The target is a cupin domain-containing protein from Dongia sp., possibly just one domain of it.

Target sequence: MGVKLIRFGSNPPAIETGMPGNVISGNPSTKLQNYYTDQTGQFFAGIWESAPGKWQVSYGEEEFCAILAGKAVLTNVEGVAETFQKGDAFVIPKGFTGSWETIEAVKKWYVIFEPKV

Starting nanobody (VHH), numbered sequentially along the chain: QVQLVESVGGLVQPGDSLRLSCAASGPTFNIRVMAWFRQVPGKEREFVSHIRISDSTIYADSVEGRFTISRDSAKRTVYLQMNTLAPEDTAAYYCAAKDFPPHENVDANTYDSWGQGTLVTVSS

Predicted complex (target, then binder):
Amino acid sequence: MGVKLIRFGSNPPAIETGMPGNVISGNPSTKLQNYYTDQTGQFFAGIWESAPGKWQVSYGEEEFCAILAGKAVLTNVEGVAETFQKGDAFVIPKGFTGSWETIEAVKKWYVIFEPKV
Amino acid sequence: QVQLVESVGGLVQPGDSLRLSCAASGPTFNIRVMAWFRQVPGKEREFVSHIRISDSTIYADSVEGRFTISRDSAKRTVYLQMNTLAPEDTAAYYCAAKDFPPHENVDANTYDSWGQGTLVTVSS
């Protein structure tokens, strides 16, 4: 039998709630529903949400983001800021360091590759 | 069940260094994050640092610049190098592990496995 496709929204995984580390401002509670992890544990896909707030980030993974709702600002270590909102898609490459700020509560689809080293 | 065993802690003087280790055994295939927490009696556990299988790290503000987390994947061991220790660092230190996608979440409630803890005392 062939491998079955995973449709987001169908048989949703339990919501994992939490908080990011290194919070700069706000109370950015998060919700995560990870729909798929590949057999090697390096590829992930799902839905993530964040309440308004700002925190420091350092990416050891490659991440594709599609913003479904809300508004976020990512700022790198040189202070260059970019705003993303509903309908935007972008990649956060491995090695990105800076901050994530949720301006308006964010919902996004994500795809992540995190290499084992 | 995953088992986590911390090294023996110790009694040290202000300004000293100490290195803790935590070895994981059992069904460790799905561990993606290993972390250190600490707890002063009567207080809630406090996040110290974590490291992911990608070697991505995060530190609590109170320890950044003084503590370094690292790992040895072949030995399934995580280390915490604690430099410039101060009396405020006195606590029971706990190793923790979880299978968690890379979106950062430092809440202790998300960790599936915990060590028994090891006491670090910095004299005052």

All the structures and binding outcomes here are computed predictions, not measurements.

## Round 1: Pro102

Q: What happens when the binder's proline 102, in CDR3, changes to tyrosine?

A: Predicted binding is essentially unchanged. Proline nestles against the target's Phe44, Glu61, Ile112 and Glu114, whereas the larger tyrosine reaches Leu32 and Trp48 instead. Elsewhere, the binder gains a salt bridge and a backbone hydrogen bond but loses another hydrogen bond and some packing. The trade appears even, and the starting design remains the reference.

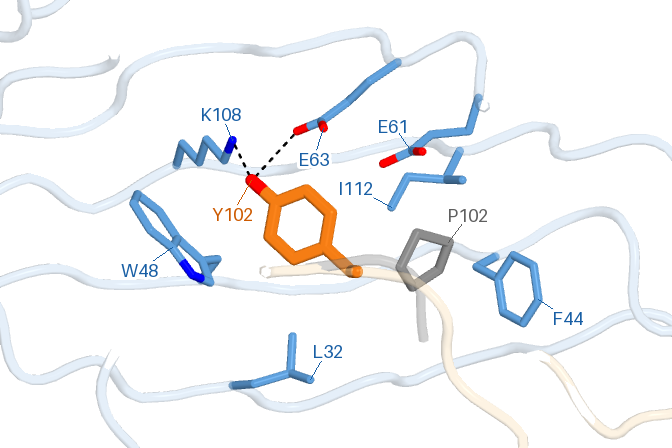
Proline 102 to tyrosine near the target's Leu32, Phe44, Trp48 and Ile112, with the old side chain gray, the new one orange and target residues blue. Dashes in these pictures mark polar contacts in a single prediction; the text counts only contacts that most of the models share.

## Round 2: Arg52

Q: How does the design respond to changing arginine 52, in CDR2, to histidine?

A: It becomes a much poorer predicted binder. Arginine forms a salt bridge with the target's Glu114, and with histidine the complex cannot be modelled reliably. Histidine is shorter and mostly uncharged at neutral pH, so it probably cannot sustain that pairing. Arg52 stays.

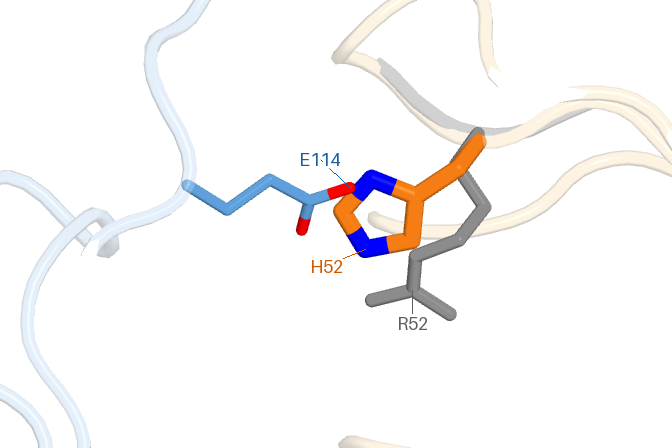
Arginine 52 to histidine beside the target's Glu114, overlaid on the reference pose.

## Round 3: Tyr59

Q: What does changing the binder's tyrosine 59, in CDR2, to glycine do?

A: The predicted effect is neutral. Before and after, this position only grazes the target's Asn22. Removing the entire side chain costs nothing evident, which suggests the ring contributes little to the interface. The reference keeps its tyrosine.

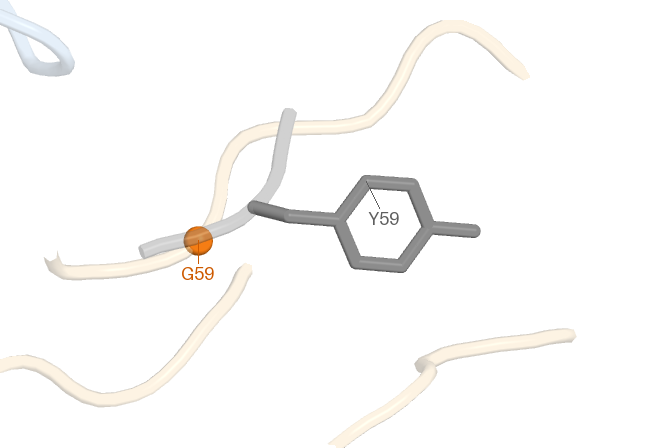
Tyrosine 59 to glycine, with no target residue near enough to draw.

## Round 4: Tyr59

Q: And if the same tyrosine 59 changes to methionine?

A: Expected binding again holds level. The flexible, hydrophobic methionine has the same faint contact with the target's Asn22. Three very different residues perform alike, so this position seems too peripheral to matter much. The reference stands.

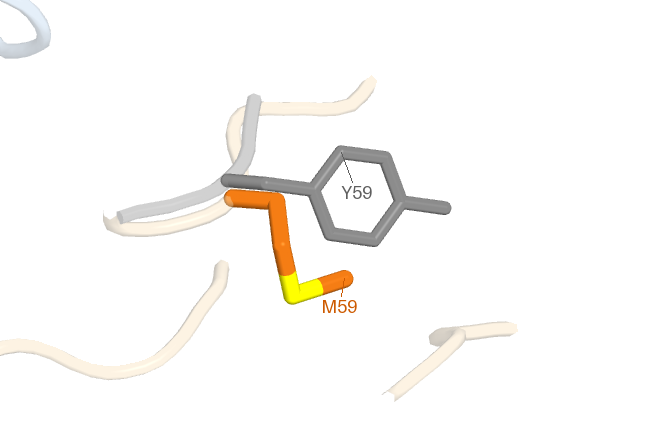
Tyrosine 59 to methionine, with no target residue in drawing range.

## Round 5: Ser56

Q: What comes of changing serine 56, in CDR2, to valine?

A: This change is predicted to boost binding. Serine hydrogen-bonds to the backbone of the target's Ser58, while valine rests against that residue. Elsewhere, the binder's Lys98 gains a salt bridge to the target's Glu16, although the binder's Ser54 and Pro101 let go of Glu114 and Leu32, respectively.

A hydrogen bond at the surface competes with water, so nonpolar contact may be worth more here. The new salt bridge could also contribute. Val56 enters the reference.

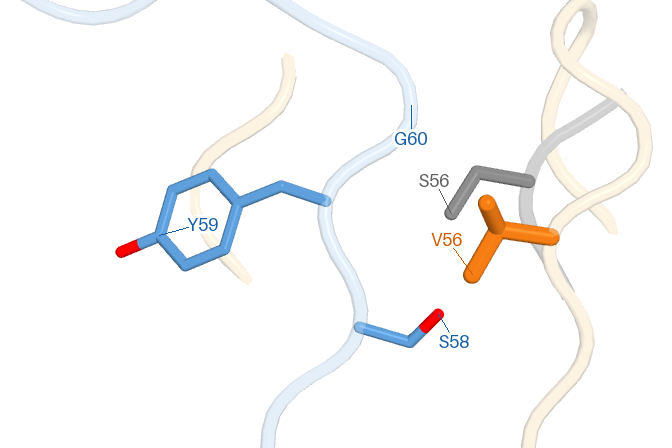
Serine 56 to valine alongside the target's Ser58, Tyr59 and Gly60.

## Round 6: Thr110

Q: What follows when the binder's threonine 110, in CDR3, changes to valine?

A: The variant is expected to be a stronger binder. Both residues lie against the target's Glu16, and they have nearly the same shape, with a methyl replacing a hydroxyl. Valine may better suit the nonpolar stem of the glutamate side chain. The contacts alone do not explain the gain, since the binder's Pro102 and Asp107 each lose one. Val110 is carried forward.

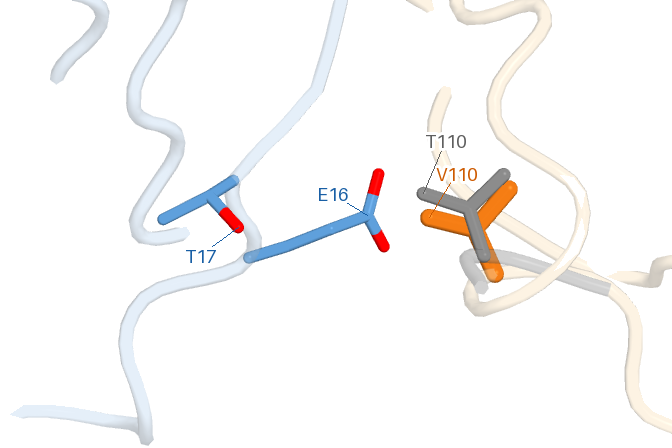
Threonine 110 to valine near the target's Glu16 and Thr17.

## Round 7: Val106

Q: How does changing valine 106, in CDR3, to phenylalanine play out?

A: The predicted effect is strongly negative. Valine sits against the target's Pro20 and Gly21, and its backbone hydrogen-bonds to the backbone of Met19. No dependable binding arrangement emerges with phenylalanine. Backbone pairing demands a close approach, which a bulky ring may obstruct. The reference retains Val106.

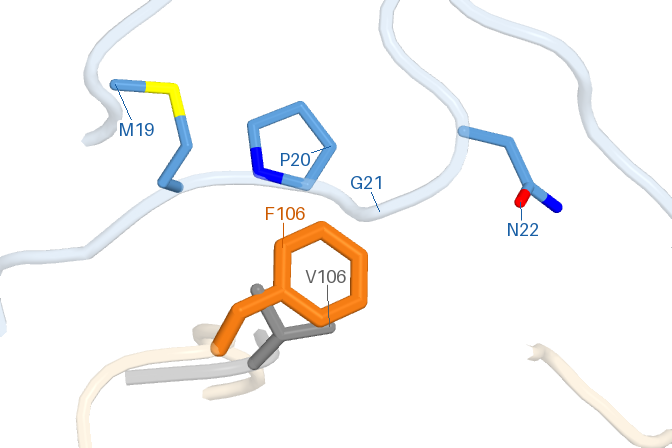
Valine 106 to phenylalanine by the target's Met19, Pro20, Gly21 and Asn22, superimposed on the reference pose.

## Round 8: Lys98

Q: What if lysine 98, in CDR3, changes to phenylalanine?

A: Predicted binding diminishes sharply. Lysine supplies the salt bridge to the target's Glu16 that appeared in round 5, and the variant's placement on the target is uncertain. Phenylalanine offers the carboxylate no positive charge, a likely cause, though its bulk could also disturb the loop. Lys98 remains.

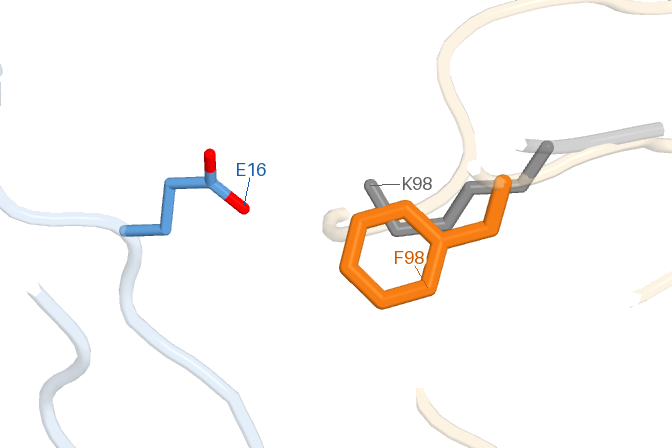
Lysine 98 to phenylalanine next to the target's Glu16.

## Round 9: Asn105

Q: Where does changing asparagine 105, in CDR3, to lysine leave the design?

A: It is expected to be a far weaker binder. In the reference, asparagine hydrogen-bonds to the target's Glu16 and to the backbones of Thr17 and Met19, while lying against Gly18. Lysine yields no trustworthy model of the complex.

A nearby glutamate might seem to invite a positive charge. But asparagine's short amide both donates and accepts hydrogen bonds, and the long, donor-only lysine probably cannot reproduce that network. The change is dropped.

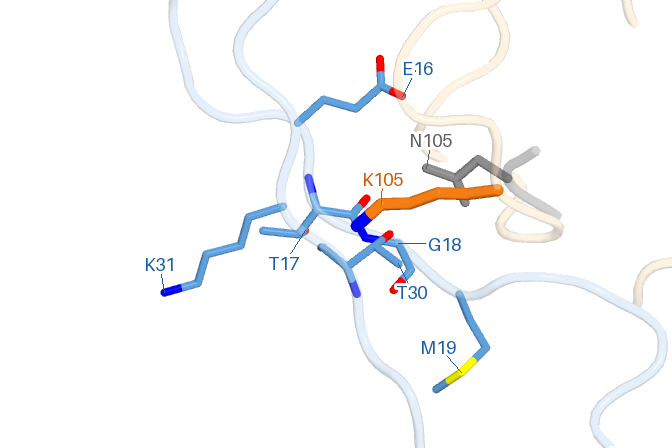
Asparagine 105 to lysine near the target's Glu16, Thr17, Gly18 and Met19, overlaid on the reference pose.

## Round 10: Phe29 and Asp107

Q: What is the effect of changing phenylalanine 29 to aspartate in CDR1, together with aspartate 107 to tyrosine in CDR3?

A: The result is a better predicted binder. Position 29 keeps its backbone hydrogen bond to the target's Lys116. At 107, aspartate only skims the target's Thr17, Gly18 and Met19, whereas tyrosine lies against all three. The binder's Val106 also trades side-chain contact with Gly21 for Met19.

A flat ring plausibly suits the backbone exposed around a glycine, and Asp29 may benefit from the lysine's nearby charge. Neither change is tested alone, so the credit cannot be divided. Both join the reference.

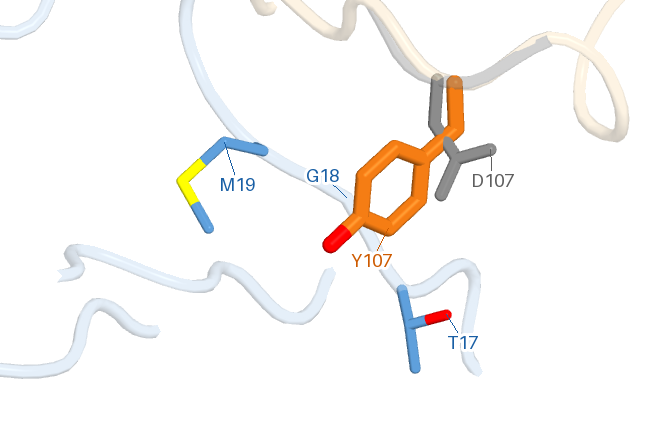
Aspartate 107 to tyrosine with the target's Thr17, Gly18 and Met19.

## Round 11: Val56 and Glu104

Q: How does the design fare on changing valine 56 back to serine in CDR2 and glutamate 104 to asparagine in CDR3?

A: The pair is predicted to diminish binding greatly. Serine only brushes the target's Ser58, where valine sat snugly. Glutamate lightly touches the target's Met19, Pro20, Gly21, Trp55 and Gln56, while asparagine settles against Pro20. The binder's Pro102 also loses contact with the target's Phe44. Undoing round 5 may account for some of the loss, but either change could contribute. Neither is kept.

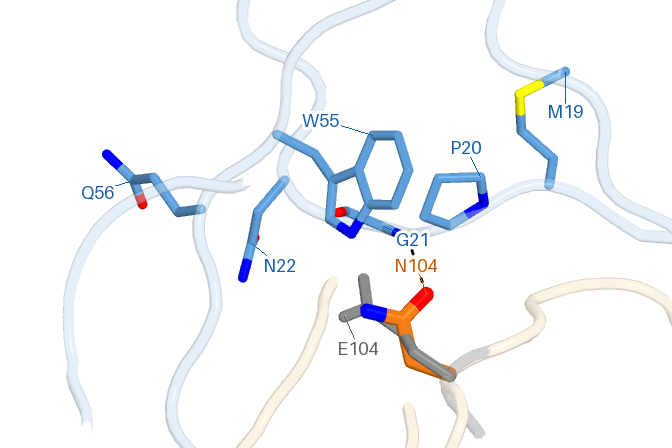
Glutamate 104 to asparagine near the target's Met19, Pro20, Gly21, Trp55 and Gln56.

## Round 12: Phe100 and Tyr107

Q: What happens with two CDR3 changes, phenylalanine 100 to leucine and tyrosine 107 to serine?

A: A much poorer predicted binder results. Phenylalanine, which in the current reference rests on the target's Asn34, gives way to a leucine that just grazes Glu16. Serine keeps only faint contact with the target's Gly18 and Met19. Losing two broad aromatic faces probably leaves too little packing, though this round cannot apportion the damage. Both rings stay.

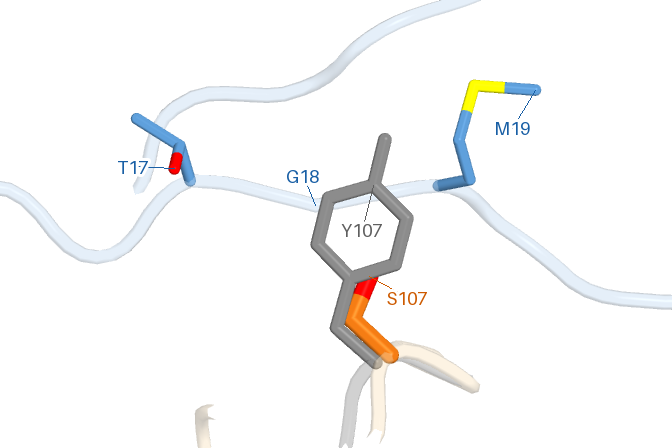
Tyrosine 107 to serine beside the target's Thr17, Gly18 and Met19.

## Round 13: Glu104

Q: What does changing glutamate 104 to threonine do on its own?

A: The predicted effect is negative, and large. Glutamate's contacts are all light, and threonine has no consistent contact with the target, so the contacts hardly explain the size of the drop. Both replacements tried here are shorter and uncharged, which suggests that length or charge matters, perhaps for the shape of CDR3. Glu104 is retained.

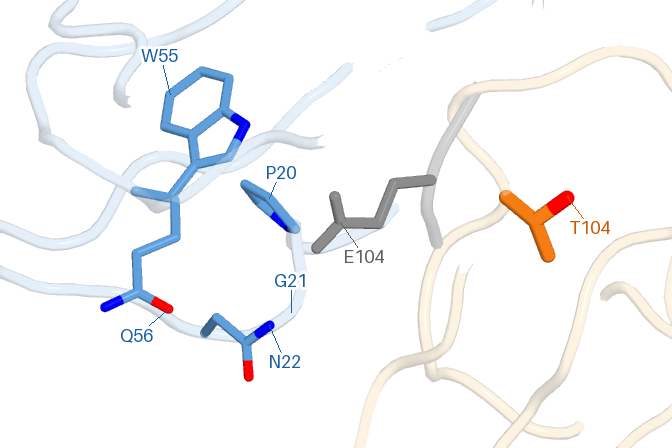
Glutamate 104 to threonine near the target's Pro20, Gly21, Asn22, Trp55 and Gln56.

## Round 14: Phe100

Q: What about changing phenylalanine 100 to leucine alone?

A: This variant is expected to bind far more weakly. The reference has the ring against the target's Asn34, while the leucine version finds no convincing position on the target. Hydrophobicity alone seems insufficient, and the ring's reach or flatness probably matters. This change could therefore account for round 12 without any effect from Ser107. The reference keeps Phe100.

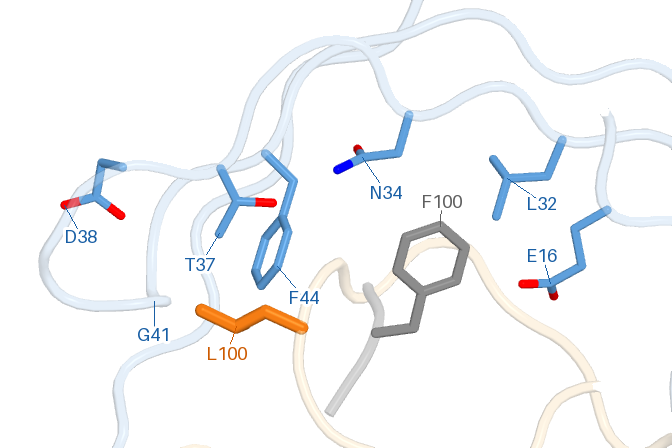
Phenylalanine 100 to leucine near the target's Glu16, Leu32, Asn34 and Phe44, superimposed on the reference pose.

## Round 15: Asp55 and Phe100

Q: What comes of combining aspartate 55 to glycine, in CDR2, with phenylalanine 100 to leucine?

A: Together they are predicted to diminish binding severely. Neither residue at binder position 55 makes lasting contact with the target. Leucine again gives up the target's Asn34 and merely skims Glu16. The binder shifts, and its Lys98 loses the salt bridge to Glu16. Gly55 does not rescue Leu100, and its own effect is unknown. Neither change is adopted.

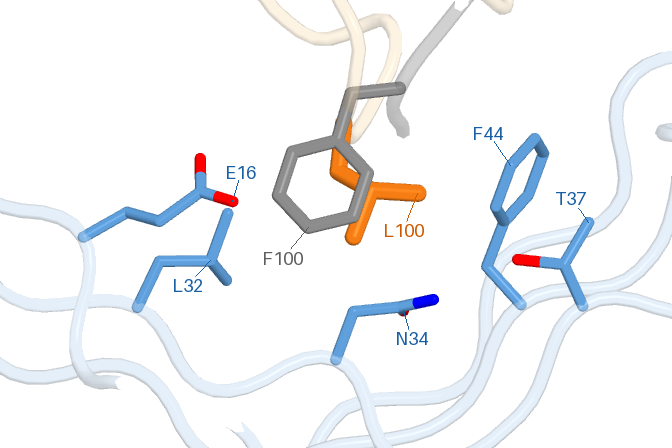
Phenylalanine 100 to leucine with the target's Glu16, Leu32, Asn34, Thr37 and Phe44.

## What the predictions favor

The best design is the reference from round 10, a far better predicted binder than the start, with a confidently modelled interface. It carries phenylalanine 29 to aspartate, serine 56 to valine, aspartate 107 to tyrosine and threonine 110 to valine.

Final sequence: QVQLVESVGGLVQPGDSLRLSCAASGPTDNIRVMAWFRQVPGKEREFVSHIRISDVTIYADSVEGRFTISRDSAKRTVYLQMNTLAPEDTAAYYCAAKDFPPHENVYANVYDSWGQGTLVTVSS

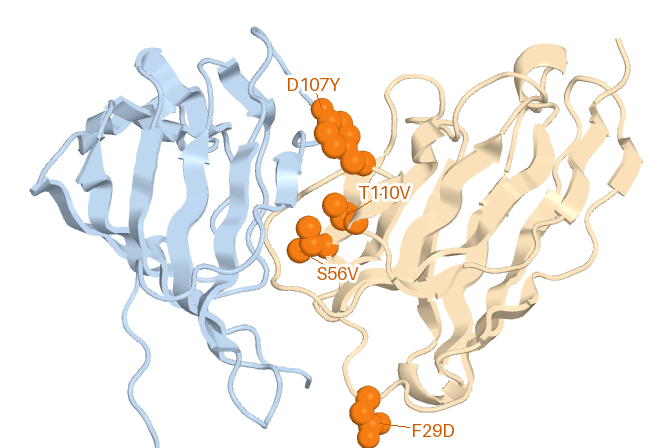
The whole final complex, with the target pale blue, the binder pale orange and side chains that differ from the start as orange spheres.

The predictions favor positive partners for two target glutamates: the binder's Arg52, joined by the untested Arg32, at Glu114, and Lys98 at Glu16. Along the target's Glu16 to Met19 stretch, they favor a short amide at binder position 105, a compact valine at 106 and a nonpolar valine at 110. Tyr107 covers the same stretch, though its benefit is seen only alongside Asp29.

Elsewhere, they favor an aromatic ring at 100 against the target's Asn34, valine at 56 against Ser58, and glutamate at 104 despite its light contacts. The binder's His103, never varied, meets the target's Leu32, Trp48 and Tyr110 and hydrogen-bonds to Glu63. Position 59 is tolerant, and 102 accepts proline or tyrosine.

The changes to avoid, going by these predictions, are removing the charge at 52 or 98, putting a long or bulky side chain at 105 or 106, and substituting a smaller residue at 100 or 104.